Client: What is the target, and where does the binder sit?

Consultant: It is large ribosomal subunit protein bL21. The helical binder lies against a largely hydrophobic patch of strands and adjoining loops. All structures and outcomes here are computed predictions, not measurements.

Client: The target sequence is: MYAVFQSGGKQHRVSEGQVVRLEKLEKATGETVEFDSVLMVVNGEDVKIGAPVVTGAKVVAEVVAQGRGDKIKIVKFRRRKHSRKQQGHRQWFTEVKITGIQA

The starting binder is: GEEEREELLHYAEQLIQAIMRAFRGSREVARYLARRLVSILKEAKSAREAYRLIKKLRDSVLRGLKFFDPSERDVERVKELFREILRVLRRMQ

Structure prediction before any mutation:
């Protein structure tokens, strides 16, 4: 069984027990969150495709971490006689563990 | 008439194959959509009802395709076949 839900403008295909990294949510570690923007649920032969959301479906998760991601390389050009310098840019994220899919 | 029904069956068979190719990443989704197509064409009470339901199915198929990274060719073939079915159904109204 898996679902596709939307959070932070991105779509995530998930199954129960999976840990996924989402755009930052203002939630504490250990807090339960529910996502009702479920776009599709597939459970064997039982398929629900949203128009645009599957009414009554939700993905339930627990926040397991808040953090900053890996640096994104941003290249600044230095003319001639300079070495190229990389700048790090980190994005905040929230990791959640999927605890249930209700469809 | 009977000629339009045979034309519908012809396009429906091709559409089933196009759906199976476009959703090759999930047999479950492809079979569900194919069964929906067959059900609409067999059970609709009128060509007008079939037309409405096929439009809804088309929209569901195209939304669902977004999750399976389909080729442009597969998407265009699916769209073309839905268009042909809708054209036949419009003539039957």
């Amino acid at each position: 069984m898996y679902a596709v839900f939307q959070s932070g403008g991105k779509q995530h295909r998930v199954s129960e027990g999976q840990v996924v990294r989402l755009e930052k949510l203002e939630k504490a570690t250990g807090e339960t969150v529910e996502f009702d923007s479920v776009l599709m649920v597939v459970n064997g032969e039982d398929v629900k495709i949203g128009a645009p959301v599957v009414t009554g479906a939700k993905v339930v998760a627990e926040v397991v971490a808040q953090g900053r991601g890996d640096k994104i390389k941003i290249v600044k050009f230095r003319r001639r006689k300079h070495s190229r310098k990389q700048q790090g840019h980190r994005q905040w994220f929230t990791e959640v563990k999927i605890t249930g899919i209700q469809a | 008439g009977e000629e339009e029904r045979e034309e519908l069956l012809h396009y429906a068979e091709q559409l089933i194959q196009a759906i199976m190719r476009a959703f090759r990443g999930s047999r479950e989704v492809a079979r569900y959509l194919a069964r929906r197509l067959v059900s609409i064409l067999k059970e609709a009470k009128s060509a007008r009802e079939a037309y409405r339901l096929i439009k809804k199915l088309r929209d569901s198929v195209l939304r669902g395709l977004k999750f399976f990274d389909p080729s442009e060719r597969d998407v265009e073939r699916v769209k073309e076949l839905f268009r042909e079915i809708l054209r036949v159904l419009r003539r039957m109204q």

In the first round, does R63L lose affinity?

Consultant: Yes, a loss is predicted. Binder Arg63, on helix 3, hydrogen-bonds to the target's Gly50 backbone and rests against Ala51. Leucine's side chain cannot form that bond, which may be why the variant has no reliable placement.

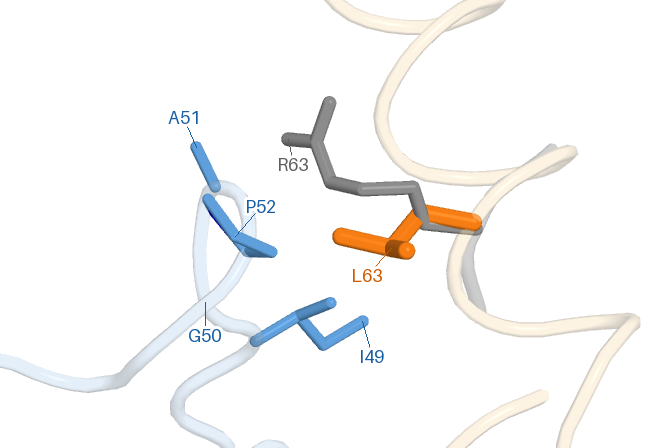
R63L near target Gly50 and Ala51, with the old side chain gray, the new one orange and target residues blue. Dashes in these pictures mark polar contacts in a single prediction; the text follows the consensus of the predictions, so the two can differ.

Client: Should I worry about what R90K does to binding?

Consultant: No, predicted binding is about the same. Neither arginine nor lysine at this helix 4 position keeps in contact with the target. The starting design remains the baseline.

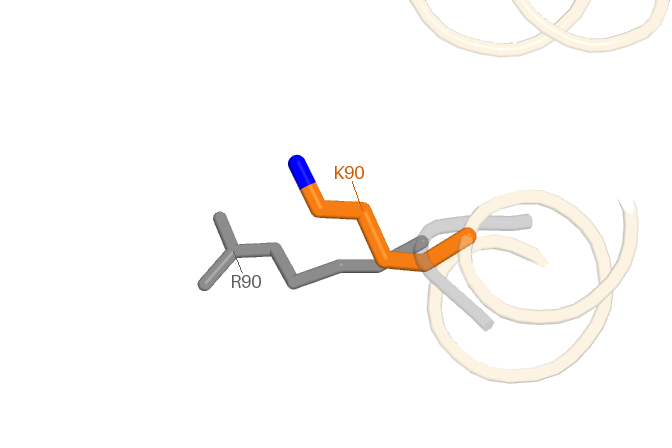
R90K, with no target residue close enough to draw.

Client: Rank V29I+Y32K+F67M against the baseline.

Consultant: The baseline is predicted to bind more strongly. Binder Val29 and Tyr32 cover target Val47, while binder Phe67 meets target Val4, Leu39 and Met40. The variant docks uncertainly, perhaps because both hydrophobic patches are disturbed.

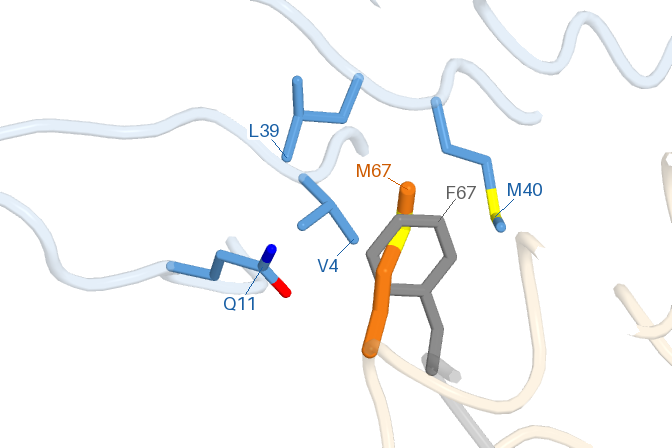
F67M beside target Val4, Leu39 and Met40.

Client: Would you expect E28D+F67M to destabilise the complex?

Consultant: Yes, that is the prediction. Binder Glu28 only grazes target Val42, Gly44 and Val47, so losing the binder's Phe67 ring is the likelier reason no clear binding mode emerges, though neither replacement is isolated.

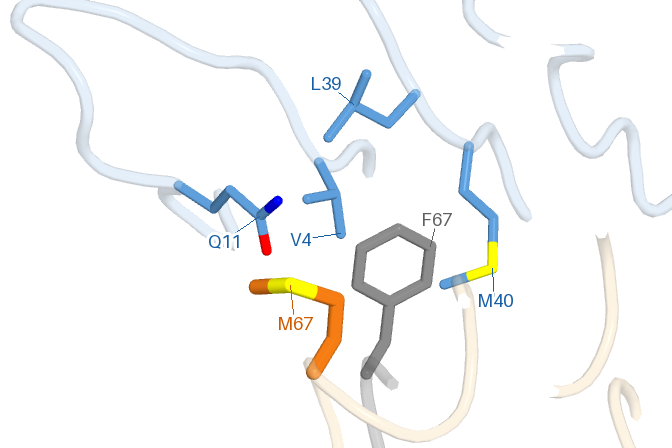
F67M with target Val4, Gln11, Leu39 and Met40.

Client: Is F67R worth it?

Consultant: Probably not; binding is predicted to fall, and the docking becomes uncertain. The hydrophobic surface under binder Phe67 presumably offers little to compensate for burying a charge.

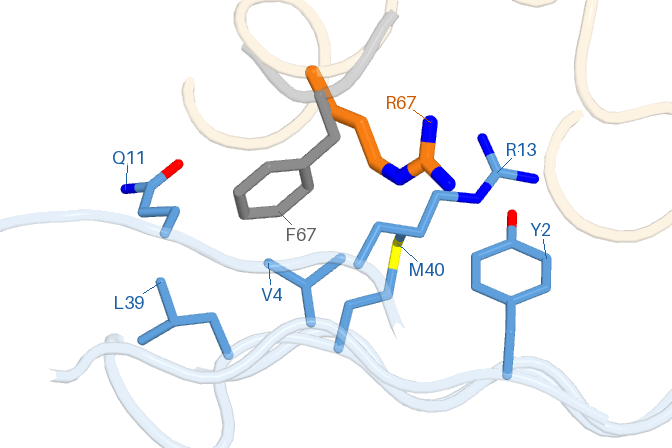
F67R laid onto the earlier design's pose, near target Val4, Arg13, Leu39 and Met40.

Client: How would a binder carrying E28A+G64L fare?

Consultant: Likely better, and it becomes the baseline. Binder Gly64 merely brushes target Ile49, whereas leucine reaches Val4, Met40 and Ile49, plausibly filling a hydrophobic gap. Binder Ala28 meets target Glu45, possibly relieving charge repulsion. Binder Val29 gains target Met40, and binder Tyr32 gains target Ile49. Meanwhile, binder Arg63 leaves target Gly50 and Ala51 for Leu39, which binder Phe67 releases.

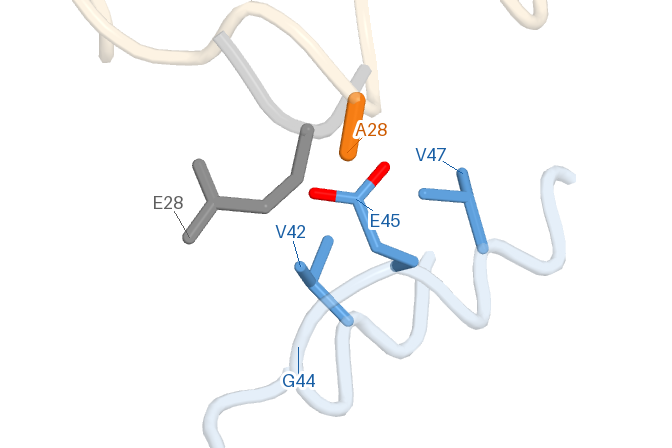
E28A near target Val42, Gly44, Glu45 and Val47.

Client: Does Y32Q+R63K lose affinity?

Consultant: No, it gains a great deal of predicted affinity and is carried forward. Binder Lys63 keeps target Leu39, adds Gln11 and hydrogen-bonds to Gln6, suggesting lysine fits this polar spot better. Binder Gln32 retains tyrosine's contacts with target Val47 and Ile49, and binder Arg36 gains a hydrogen bond to the target's Ile49 backbone.

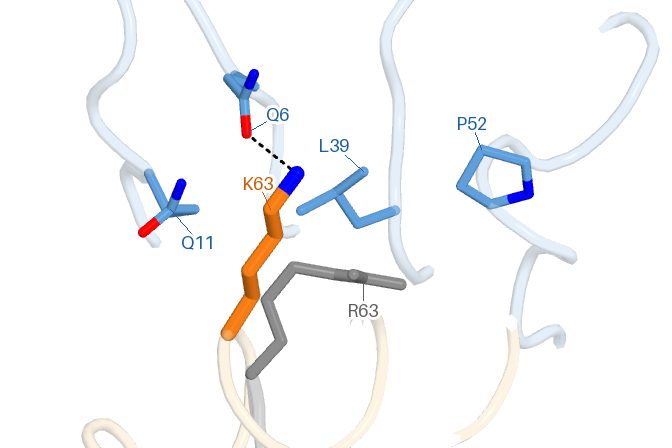
R63K among target Gln6, Gln11 and Leu39.

Client: Should I worry about K63R+F67V?

Consultant: Yes, binding is predicted to worsen. Binder Arg63 keeps target Leu39 but loses Gln6 and Gln11. In the baseline, binder Phe67 lies against target Val4, Gln11, His12 and Arg13; valine keeps these neighbours but loses a backbone hydrogen bond to Arg13. Binder Lys66 also loses its bond to target Gln11.

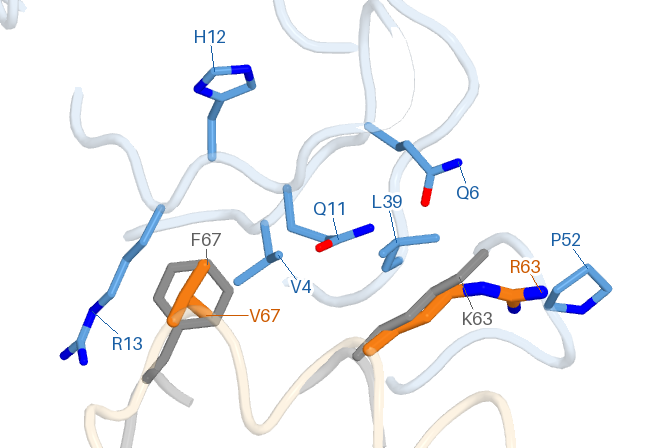
K63R+F67V near target Val4, Gln6, Gln11 and Arg13.

Client: Which binds more strongly, S60T or the baseline?

Consultant: The variant is predicted to, so it takes over. Binder Ser60 skims target Gly50 and Pro52; threonine also brushes Ile49, and binder Arg36 gains a hydrogen bond to the target's Gly50 backbone. The added methyl may help seat the helix.

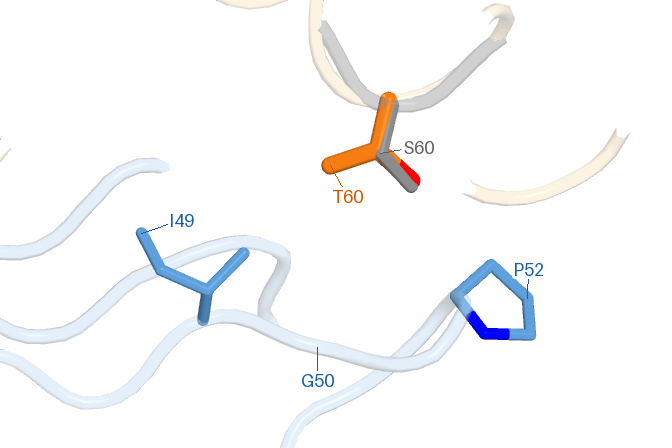
S60T beside target Ile49, Gly50 and Pro52.

Client: Would R24A+K66P destabilise the complex?

Consultant: No, predicted stability is about the same, and the baseline stays. Binder loop position 24 has no lasting target contact either way. Proline removes binder Lys66's hydrogen bond to target Gln11, so that bond seems dispensable.

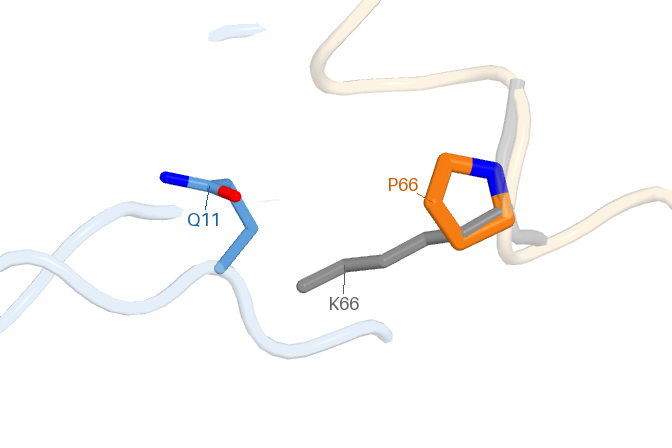
K66P beside target Gln11.

Client: Is Q32Y+F67L+F68W worth a round?

Consultant: Probably not; predicted binding falls sharply, with no dependable docking. Leucine removes the binder's Phe67 ring, and tryptophan may crowd target Met40, where binder Phe68 rests. Restoring binder Tyr32 over target Val47 and Ile49 could also contribute.

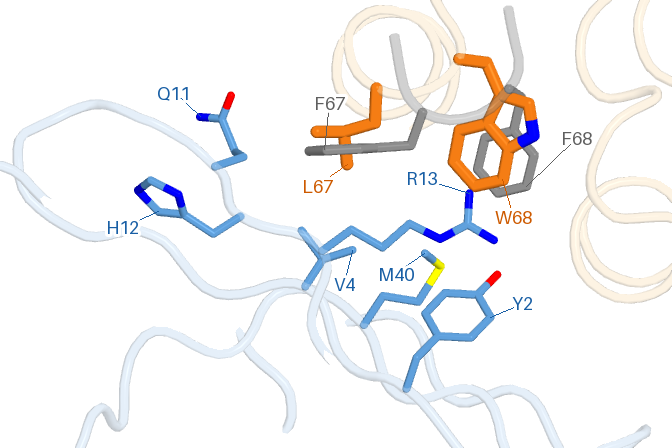
F67L+F68W near target Val4, Arg13 and Met40.

Client: How would T60H+L64M+F67L fare?

Consultant: Likely far worse than the baseline, with no settled placement. Histidine may be too bulky beside target Gly50, while the other replacements reshape the binder's hydrophobic contact with target Val4 and Met40. Their effects cannot be separated.

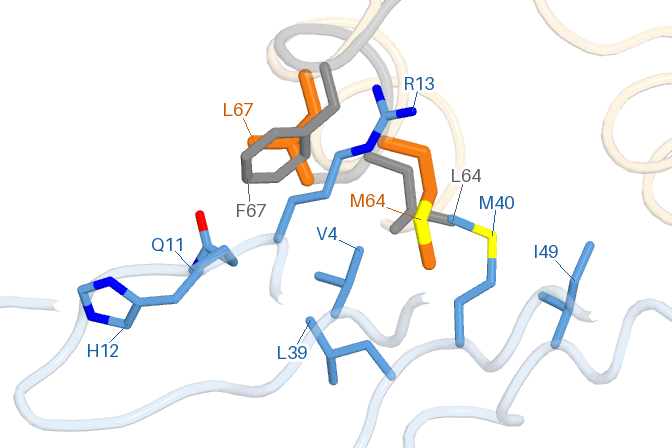
L64M+F67L near target Val4, Gln11 and Met40.

Client: Does L64F+K66I lose affinity?

Consultant: Yes, the predicted loss is large, and the binder's position becomes unclear. Proline at binder position 66 is tolerated without the bond to target Gln11, so suspicion falls on phenylalanine overfilling leucine's space against target Val4 and Met40.

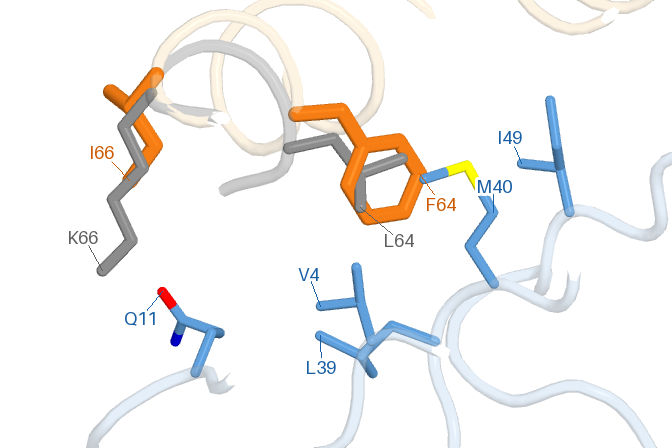
L64F+K66I near target Val4, Gln11 and Met40.

Client: Should A28Y+K63R concern me?

Consultant: Yes, binding is predicted to worsen greatly. Binder Tyr28 keeps alanine's contact with target Glu45 and adds a hydrogen bond, but binder Arg63 loses target Gln6 and Leu39, retaining only Gln11. Arginine again seems a poorer fit, though tyrosine may share the blame.

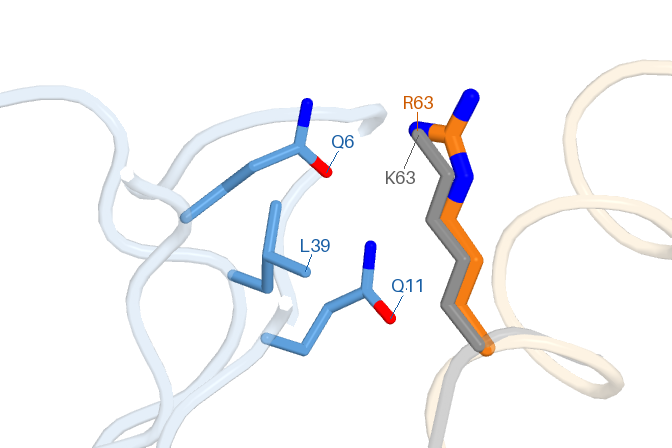
K63R beside target Gln6, Gln11 and Leu39.

Client: Rank R35K+R36M+K56D against the baseline.

Consultant: The variant is predicted to bind more strongly and becomes the baseline. Binder Met36 trades arginine's hydrogen bonds to the target backbone for nonpolar contact with target Ile49. Binder Asp56 settles against target Ala51 and Pro52, which lysine only grazes, and binder Thr60 now presses on target Gly50 and hydrogen-bonds to its backbone. Shorter side chains may allow a closer approach. Binder position 35 stays unengaged.

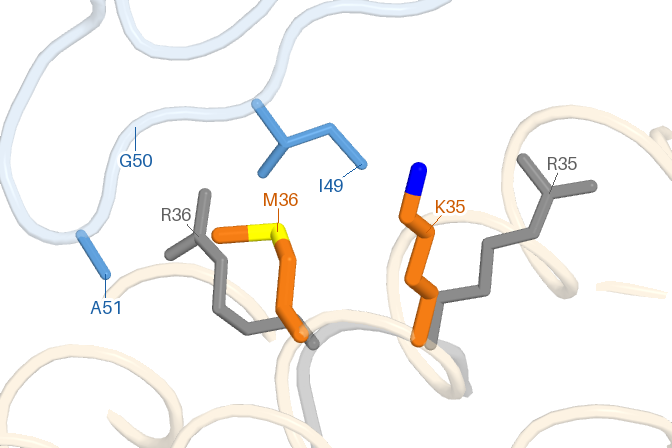
R35K+R36M near target Ile49, Gly50 and Ala51.

Client: Would D56T+F67Y destabilise the complex?

Consultant: Yes, lower stability is expected. Binder Thr56 keeps target Ala51 and Pro52. Binder Tyr67 gains hydrogen bonds with the target's Gln11 backbone and Arg13 but loses His12. Binder Thr60 also lets go of target Gly50, which may outweigh the new bonds.

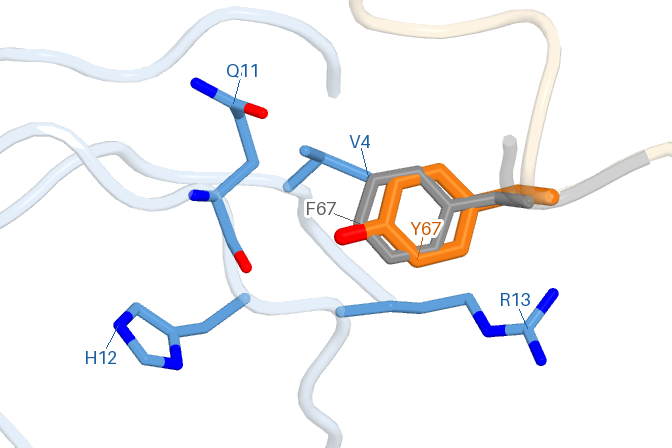
F67Y among target Val4, Gln11, His12 and Arg13.

Client: Is K63Q worth it?

Consultant: Probably not; weaker binding is predicted. Glutamine preserves lysine's contacts with target Gln6, Gln11 and Leu39, so these don't explain it. Further away, binder Asp56 loses target Ala51 and binder Thr60 loses target Gly50, hinting that lysine's length or charge helps position helix 3.

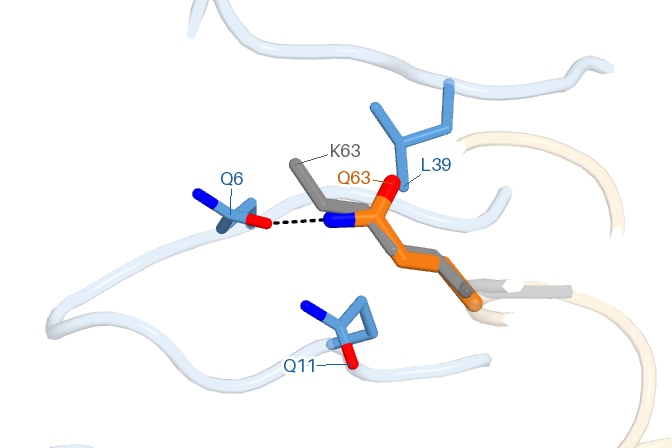
K63Q among target Gln6, Gln11 and Leu39.

Client: How would Q32Y+D56E+T60S fare?

Consultant: Likely worse than the baseline. Binder Tyr32 adds target Lys48, but binder Glu56 loses target Pro52, and binder Ser60 keeps the hydrogen bond to target Gly50 without threonine's packing. The fit there seems looser.

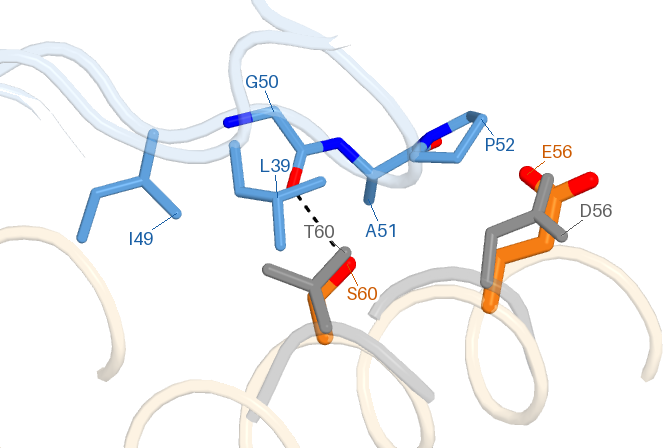
D56E+T60S near target Gly50, Ala51 and Pro52.

Client: Which design is best overall?

Consultant: The one carrying E28A+Y32Q+R35K+R36M+K56D+S60T+R63K+G64L. It is predicted to bind far better than the start, with a confidently modelled interface: GEEEREELLHYAEQLIQAIMRAFRGSRAVARQLAKMLVSILKEAKSAREAYRLIKDLRDTVLKLLKFFDPSERDVERVKELFREILRVLRRMQ

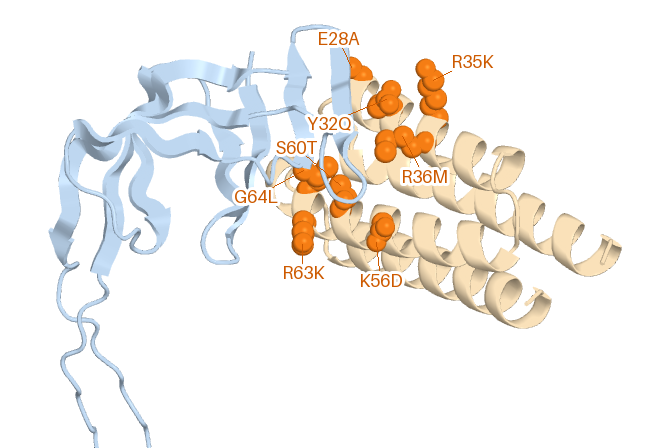
The whole final complex, with the target pale blue, the binder pale orange and side chains that differ from the start as orange spheres.

Client: So what does this target want from a binder?

Consultant: The predictions favor a closely fitted hydrophobic centre on helix 3: binder Leu64 against target Val4 and Met40, binder Phe68 on target Met40, and binder Phe67 across target Val4, Gln11, His12 and Arg13. From helix 2, binder Val29, Gln32, Leu33 and Met36 together cover target Val47 and Ile49.

Around that centre, they favor binder Lys63 bonding to target Gln6, binder Thr60 bonding to the target's Gly50 backbone, and a compact binder Asp56 against target Ala51 and Pro52, with binder Leu57 alongside.

They argue against replacing binder Phe67 or Lys63, and against aromatic bulk at binder positions 60 and 64, although that warning rests on combined replacements. An extra hydrogen bond seems a poor trade when the fit loosens elsewhere.